The target was an antibiotic biosynthesis monooxygenase from Dysgonomonas: MDSGKVESTVVLKCKADKIEQFKIAVSQLVHETVKEPGCEIFKIFQNKAQPDEFILWEIFKDEASLDLHMKSEYTQECFSLGLFEVVSATHHTEVI

The starting binder was a 123-residue nanobody: DVQLVESGGGLVQPGGSLRLSCAASGFTFSDHTVSWFRQAPGKEREFIGAISSNGKSTYYADSEKGRFTISRDNSKNTLYLQMNSLRPEDTAVYYCAAVVANTGGRKFPIMYWGQGTLVTVSS

Computed backbone of the complex, before any changes:
Amino acid sequence: MDSGKVESTVVLKCKADKIEQFKIAVSQLVHETVKEPGCEIFKIFQNKAQPDEFILWEIFKDEASLDLHMKSEYTQECFSLGLFEVVSATHHTEVI
Amino acid sequence: DVQLVESGGGLVQPGGSLRLSCAASGFTFSDHTVSWFRQAPGKEREFIGAISSNGKSTYYADSEKGRFTISRDNSKNTLYLQMNSLRPEDTAVYYCAAVVANTGGRKFPIMYWGQGTLVTVSS
Repeated sequence: MDSGKVESTVVLKCKADKIEQFKIAVSQLVHETVKEPGCEIFKIFQNKAQPDEFILWEIFKDEASLDLHMKSEYTQECFSLGLFEVVSATHHTEVI
Repeated sequence: DVQLVESGGGLVQPGGSLRLSCAASGFTFSDHTVSWFRQAPGKEREFIGAISSNGKSTYYADSEKGRFTISRDNSKNTLYLQMNSLRPEDTAVYYCAAVVANTGGRKFPIMYWGQGTLVTVSS
């Protein structure tokens, strides 16, 4: 049943010449985000066939927890660098 | 609507100084990190620096040598860039940007850009 959790998969596109800078920035973002009491999963993967494409899988306990994450200083800082664009974002729920 | 409007650009001699302003509207400015970028002719847009929502933390690109200072006045919804010891290679269009976290159904912050203001450094 719906637990009120917010679960999403986000596809990110980085400029090819900024990939290493992007990895450094998102490593710090992940490091801080996983400490949040409302964060259950926050993992970023690189597409092996398209190295400038990344996939974020995230689960937050509720919308309020997601709001706190999005407004956090480290999330704001990461996005402020202008290194990537969001290609798509899909909210989903576990089938089984 | 989110709006960012830069001003203060112009022609300045090498060694001179210039202060740019960015007026923000359409969002709660004091809740958001804001940034400066520039784009020189024929080059990619380049990050200059950013300042935290409360103004207590500033961070600059590694290439920045301390000639530029970012500040903000939340009572005036304004971001500033003080540029000193200007050089011809500082000639560029300067942009301010904000990452606005919208909660109405969106799950990811969106970056908004101003129209830019031209700075020309020439003797």

The site combined a helical stretch of the target, including Met70, Gln76, Phe79 and Leu81, with strands bearing Val10, Val86 and His91. The binder's CDR3 loop reached both regions, while CDR1, CDR2 and the framework met the helical side. Residues are numbered sequentially along each chain, not by an antibody scheme. All structures and outcomes described here were predicted by computer rather than measured. Each step altered the parent sequence, meaning the best design so far.

## Step 1: Positions 35 and 59

Asparagine was put in place of Ser35, which hydrogen-bonded to the backbone of target Ser80, and lysine in place of Tyr59, which lay against target Glu77. The calculation disfavored the pair, and it was discarded. No reliable binding arrangement emerged, so contacts could not explain the result.

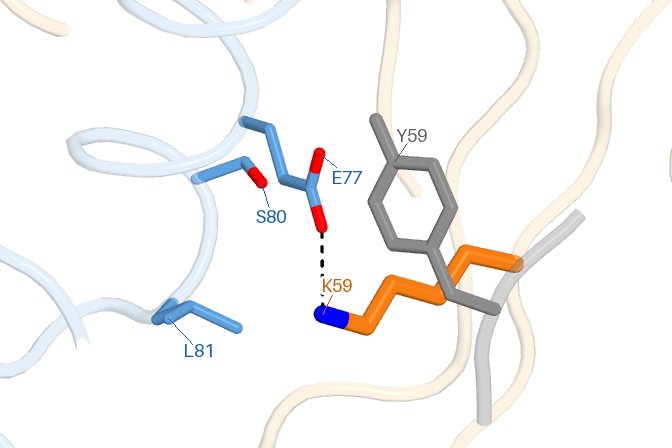
Lysine in place of Tyr59 near target Glu77, Ser80 and Leu81, with the old side chain gray, the new one orange and target residues blue. The close-ups each come from a single predicted structure, whose polar contacts are dashed; the text follows the consensus of the predictions, so the two can differ.

## Step 2: Position 108

Valine was tried in place of Phe108, a CDR3 residue resting on target Val10 and Val86. This substitution was favored and entered the parent sequence. Valine kept both contacts and added target Ala89, suggesting that a compact hydrophobic group fitted these strands better than a ring.

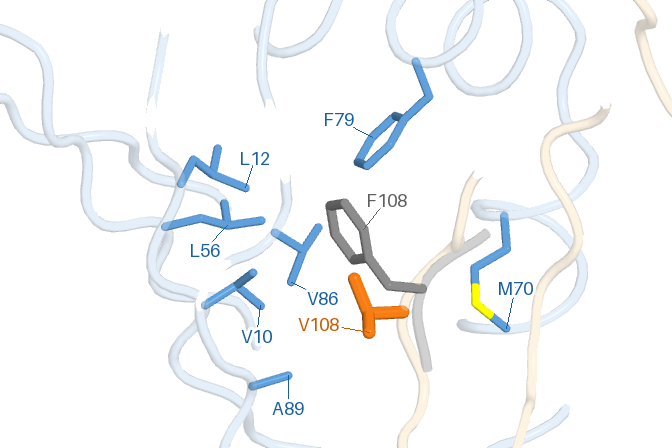
Valine in place of Phe108, among target residues including Val10, Val86 and Ala89.

## Step 3: Positions 32 and 53

Leucine went in place of His32, which grazed target Gln76, and arginine in place of Ser53, which had no stable target contact. The calculation favored the pair, and both were kept.

Leu32 remained peripheral, but Arg53 hydrogen-bonded to the backbone of target Lys71 and met target Glu73 through packing and a backbone hydrogen bond. Elsewhere, target Lys71 lost a salt bridge with binder Asp31 and gained contact with binder Ala101, while binder Arg106 gained a backbone hydrogen bond to target His91. Arginine's reach may have helped, although neither substitution was tested alone.

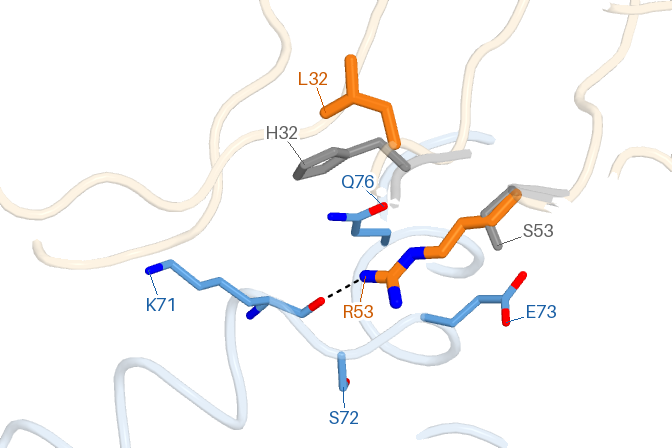
Arginine in place of Ser53 and leucine in place of His32 near target Lys71, Glu73 and Gln76, with the old binder overlaid on the new pose.

## Step 4: Position 101

Glycine was put in place of Ala101, which sat against target Met70 and Lys71. The variant was disfavored, so alanine stayed. Glycine only brushed Met70, and binder Arg106 lost its bond to target His91. Removing the methyl group probably sacrificed packing and loosened CDR3.

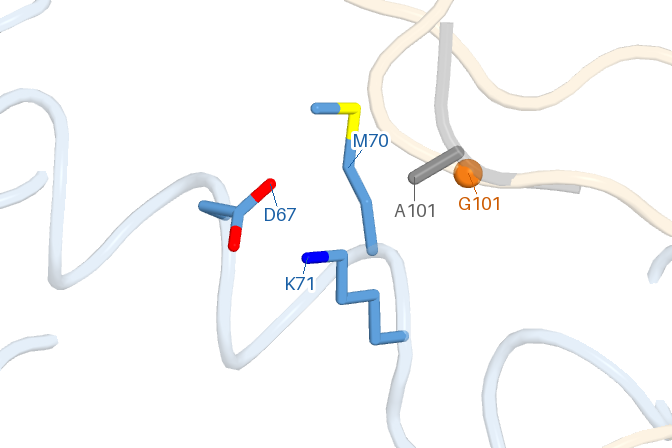
Glycine in place of Ala101, beside target Asp67, Met70 and Lys71.

## Step 5: Positions 33, 103 and 111

Valine went in place of Thr33, which touched target Gln76 and Glu77 and hydrogen-bonded to the former. Tyrosine went in place of Thr103, which grazed target Asp67, and leucine in place of Met111, which contacted target Ser80. Favored by the calculation, this variant became the parent sequence.

Val33 kept the backbone hydrogen bond to Gln76 and extended its packing to target Glu73. Tyr103 hydrogen-bonded to Asp67 and lay against it and target Met70, whereas Leu111 made only light contact. Added packing and tyrosine's hydroxyl plausibly contributed, but the three effects could not be separated.

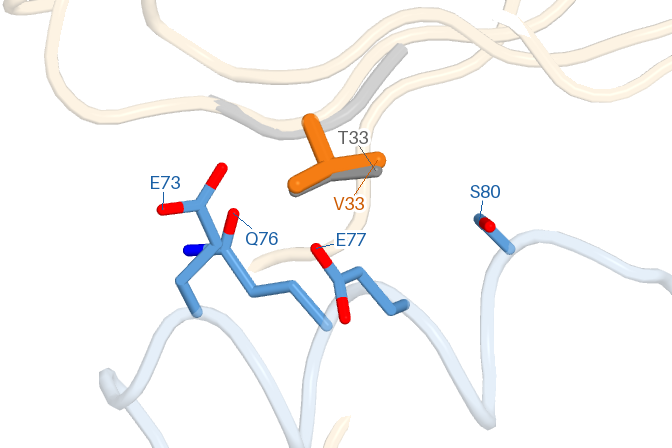
Valine in place of Thr33, beside target Glu73, Gln76 and Glu77.

## Step 6: Positions 106 and 107

Glycine was tried in place of Arg106 and asparagine in place of Lys107. The arginine had hydrogen-bonded to target Val86, Val87 and His91 and touched Ala89. The lysine had formed a salt bridge with target Glu63 and lain along Leu66 and His91.

The calculation disfavored the pair, which was dropped. Gly106 held no stable contact, and Asn107 kept the packing and bonded to His91 but lacked the salt bridge. The long, basic side chains apparently reached partners that shorter ones could not.

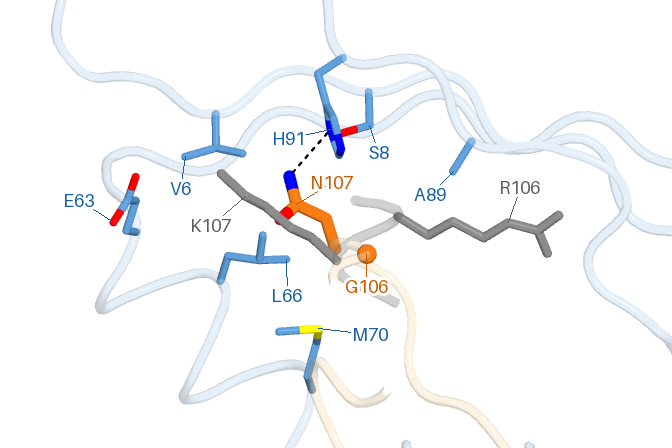
Glycine in place of Arg106 and asparagine in place of Lys107, near target Glu63, Leu66, Ala89 and His91.

## Step 7: Positions 103, 106 and 108

Phenylalanine went in place of both Tyr103, the partner of target Asp67, and Arg106, which bonded to the target strands. Isoleucine went in place of Val108, which touched target Val10 and Val86. This combination was disfavored and set aside. Phe103 lost steady contact, Phe106 retained only target Ala89, and Ile108 traded Val10 for Ala89. Phenylalanine's inability to replace the side-chain hydrogen bonds was one likely cause.

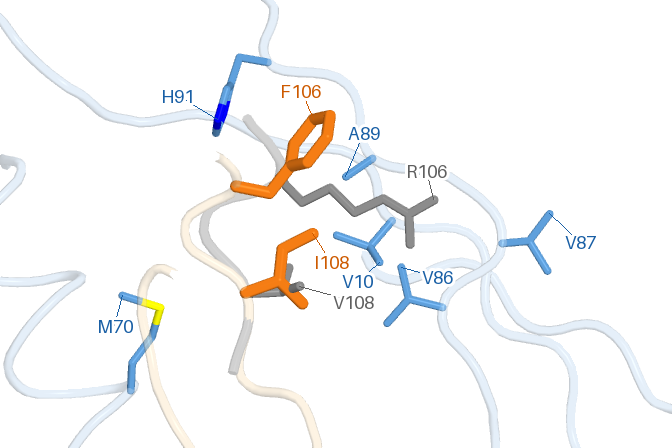
Phenylalanine in place of Arg106 and isoleucine in place of Val108, near target Val10, Val86, Val87 and Ala89.

## Step 8: Positions 33 and 35

Alanine was put in place of Val33, which contacted target Glu73, Gln76 and Glu77, and aspartate in place of Ser35, by now only brushing target Ser80. The calculation strongly disfavored the pair, leaving the parent sequence unchanged. With no dependable model of the complex, lost packing and a poorly accommodated negative charge remained conjectures.

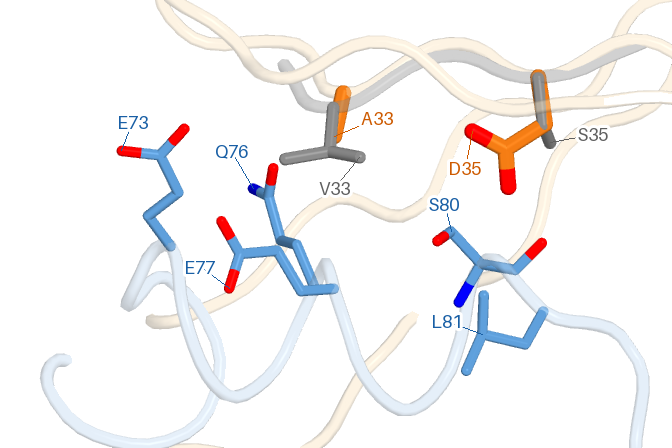
Alanine in place of Val33 and aspartate in place of Ser35, overlaid on the earlier pose near target Gln76, Glu77 and Ser80.

## Step 9: Positions 33 and 35 again

Facing the same target residues, leucine went in place of Val33 and asparagine in place of Ser35. This pair was also strongly disfavored and was not kept. Again the binder could not be placed reliably. Every variant replacing Ser35 shared this behavior, hinting at limited room there, although each carried a second substitution.

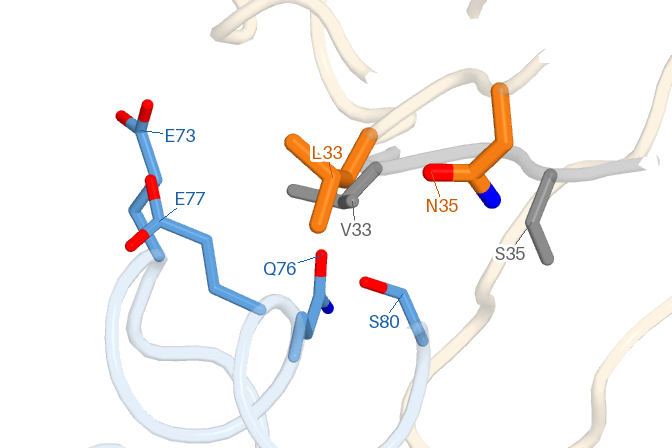
Leucine in place of Val33 and asparagine in place of Ser35, near target Glu73, Gln76, Glu77 and Ser80.

## Step 10: Positions 109 and 111

Tryptophan was tried in place of Pro109, which rested on target Met70 and Phe79, and phenylalanine in place of Leu111, which grazed target Phe79 and Ser80. Strongly disfavored by the calculation, the variant was discarded. Trp109 added target Thr75, but binder Asp31 and Val99 lost contacts with target Gln76, and binder Arg106 lost its bond to target Val86. Extra bulk, or the loss of proline's rigidity, may have disturbed the surrounding fit.

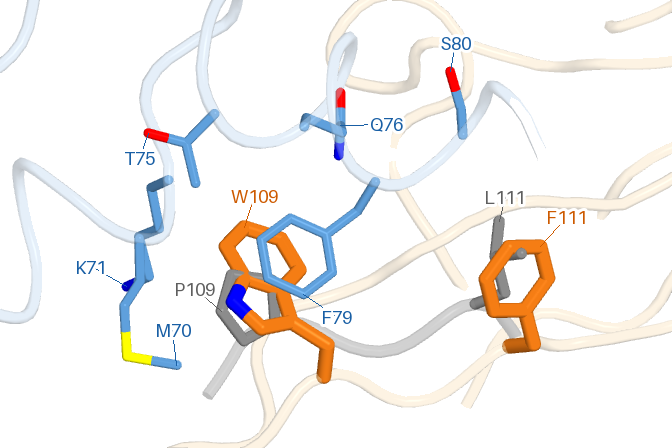
Tryptophan in place of Pro109 and phenylalanine in place of Leu111, near target Met70, Thr75, Phe79 and Ser80.

## Step 11: Positions 31 and 52

Serine went in place of Asp31, whose backbone hydrogen-bonded to target Gln76, and asparagine in place of Ser52, which skimmed target Glu73. The calculation was essentially indifferent, and the parent sequence stood. Ser31 kept the bond and Asn52 remained marginal. Binder Arg106 lost its bond to target His91, apparently at little cost.

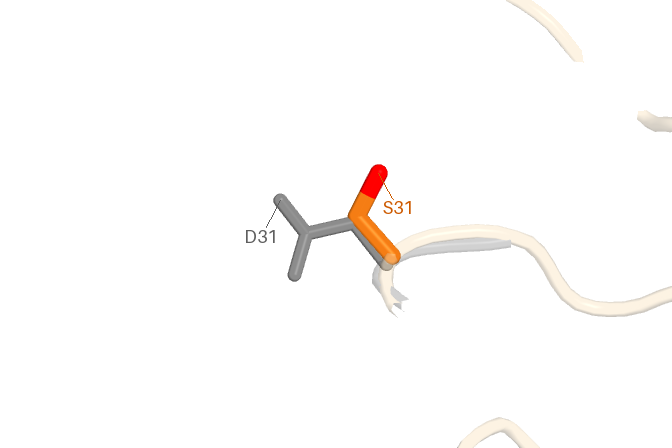
Serine in place of Asp31, with no target residue close enough to draw.

## Step 12: Position 99

Methionine was put in place of Val99, which nestled against target Gln76, Phe79 and Ser80. The calculation strongly disfavored it, so valine stayed. The binder adopted a different pose, with Met99 against target Met70 and Phe79. The longer side chain probably did not fit the original arrangement.

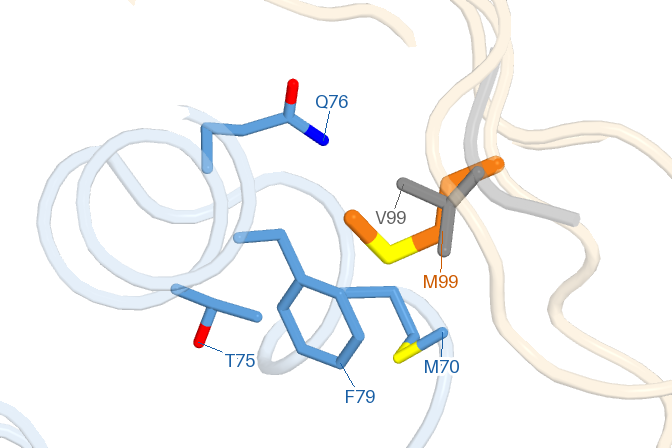
Methionine in place of Val99 near target Met70, Gln76 and Phe79, with the old binder overlaid on the new pose.

## Step 13: Position 101 again

Phenylalanine was tried in place of Ala101, the neighbor of target Met70 and Lys71. It was disfavored and dropped. The ring added target Gln76, and binder Arg53 gained a salt bridge with target Glu73, but both Arg53 and binder Arg106 lost hydrogen bonds to the target backbone. Together with the glycine result, this suggested a space suited to a methyl group.

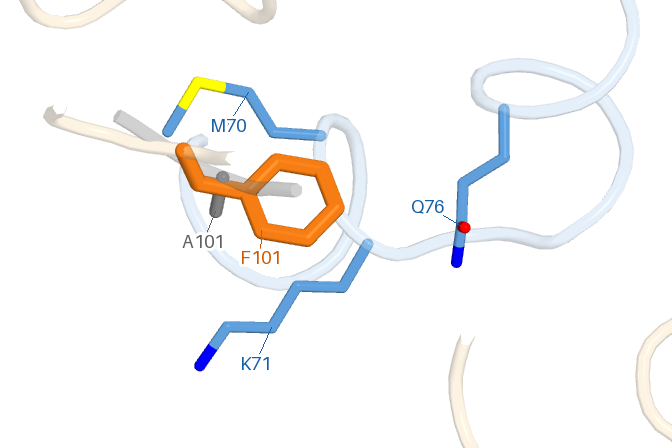
Phenylalanine in place of Ala101, beside target Met70, Lys71 and Gln76.

## Step 14: Position 31

Leucine went in place of Asp31, which hydrogen-bonded to target Gln76. The substitution was neither favored nor disfavored, and aspartate was retained. The bond persisted, presumably because it required only the backbone.

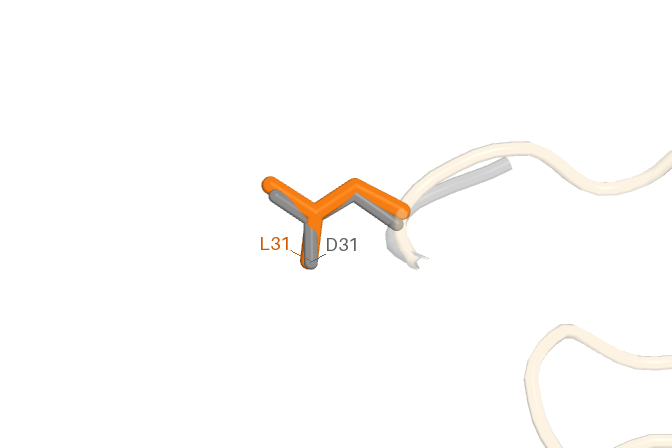
Leucine in place of Asp31, with no target residue near enough to show.

## Step 15: Positions 31, 107 and 111

Glutamate went in place of Asp31, bonded to target Gln76; proline in place of Lys107, paired with target Glu63; and phenylalanine in place of Leu111, lightly touching target Phe79 and Ser80. The calculation disfavored the combination, and none was kept.

Phe111 packed more closely, but Glu31 only grazed Gln76, the salt bridge vanished, and binder Arg106 lost its hydrogen bonds to the target strands. Proline, uncharged and conformationally restricted, may have reshaped that part of CDR3.

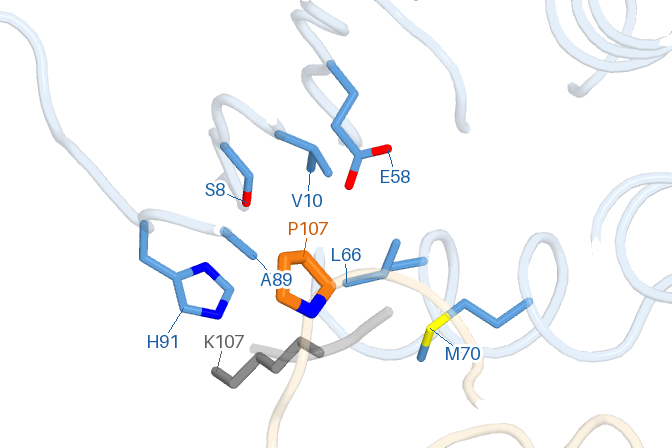
Proline in place of Lys107, among target residues including Ser8, Ala89 and His91.

## Step 16: Positions 32 and 54

Tyrosine was put in place of Leu32, which brushed target Gln76, and serine in place of Asn54, which lacked a stable target contact. The calculation showed no clear preference, so the parent sequence remained. Contacts at both positions were unchanged, consistent with their lying at the edge of the interface.

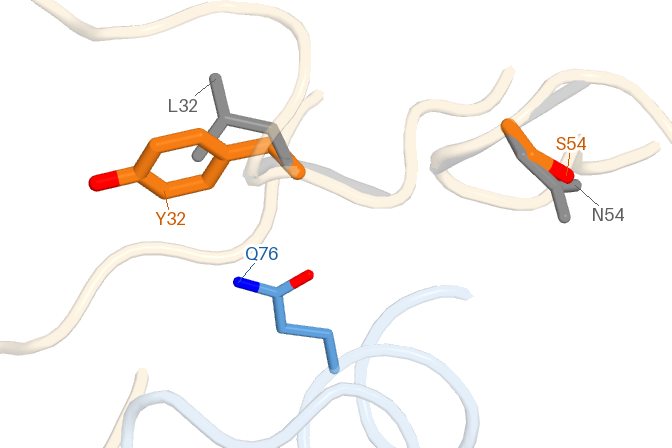
Tyrosine in place of Leu32 and serine in place of Asn54, shown with target Gln76.

## What the predictions favored

The best design was the one produced in step 5: DVQLVESGGGLVQPGGSLRLSCAASGFTFSDLVVSWFRQAPGKEREFIGAISRNGKSTYYADSEKGRFTISRDNSKNTLYLQMNSLRPEDTAVYYCAAVVANYGGRKVPILYWGQGTLVTVSS

It carried Leu32, Val33, Arg53, Tyr103, Val108 and Leu111. The calculation strongly favored it over the starting nanobody and modelled its interface with confidence.

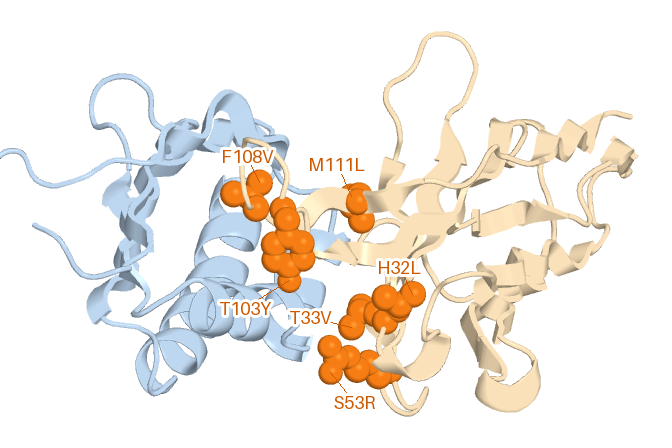
The final complex, with the target pale blue, the binder pale orange and side chains differing from the start as orange spheres.

The predictions favored compact nonpolar side chains at the center: binder Val33, Val99, Ala101 and Pro109 against the target's helical surface, and Val108 against its strands. Single substitutions supported this most directly at positions 99, 101 and 108. Framework Phe37 and Phe47 covered target Leu81 but were never varied.

Around this center, the favored design used long side chains with polar ends. Binder Arg53 reached the backbone of target Lys71, Tyr103 reached target Asp67, Arg106 reached the backbone of target Val86 and Val87, and Lys107 paired with target Glu63. The evidence for these came from combined substitutions. Binder positions 31, 32, 52 and 54 appeared tolerant.

The predictions argued against added bulk at binder positions 99 and 101, glycine at 101 and phenylalanine at 108. With less certainty about the individual causes, they also argued against replacing Ser35 or Pro109 and against removing the polar groups of Tyr103, Arg106 and Lys107.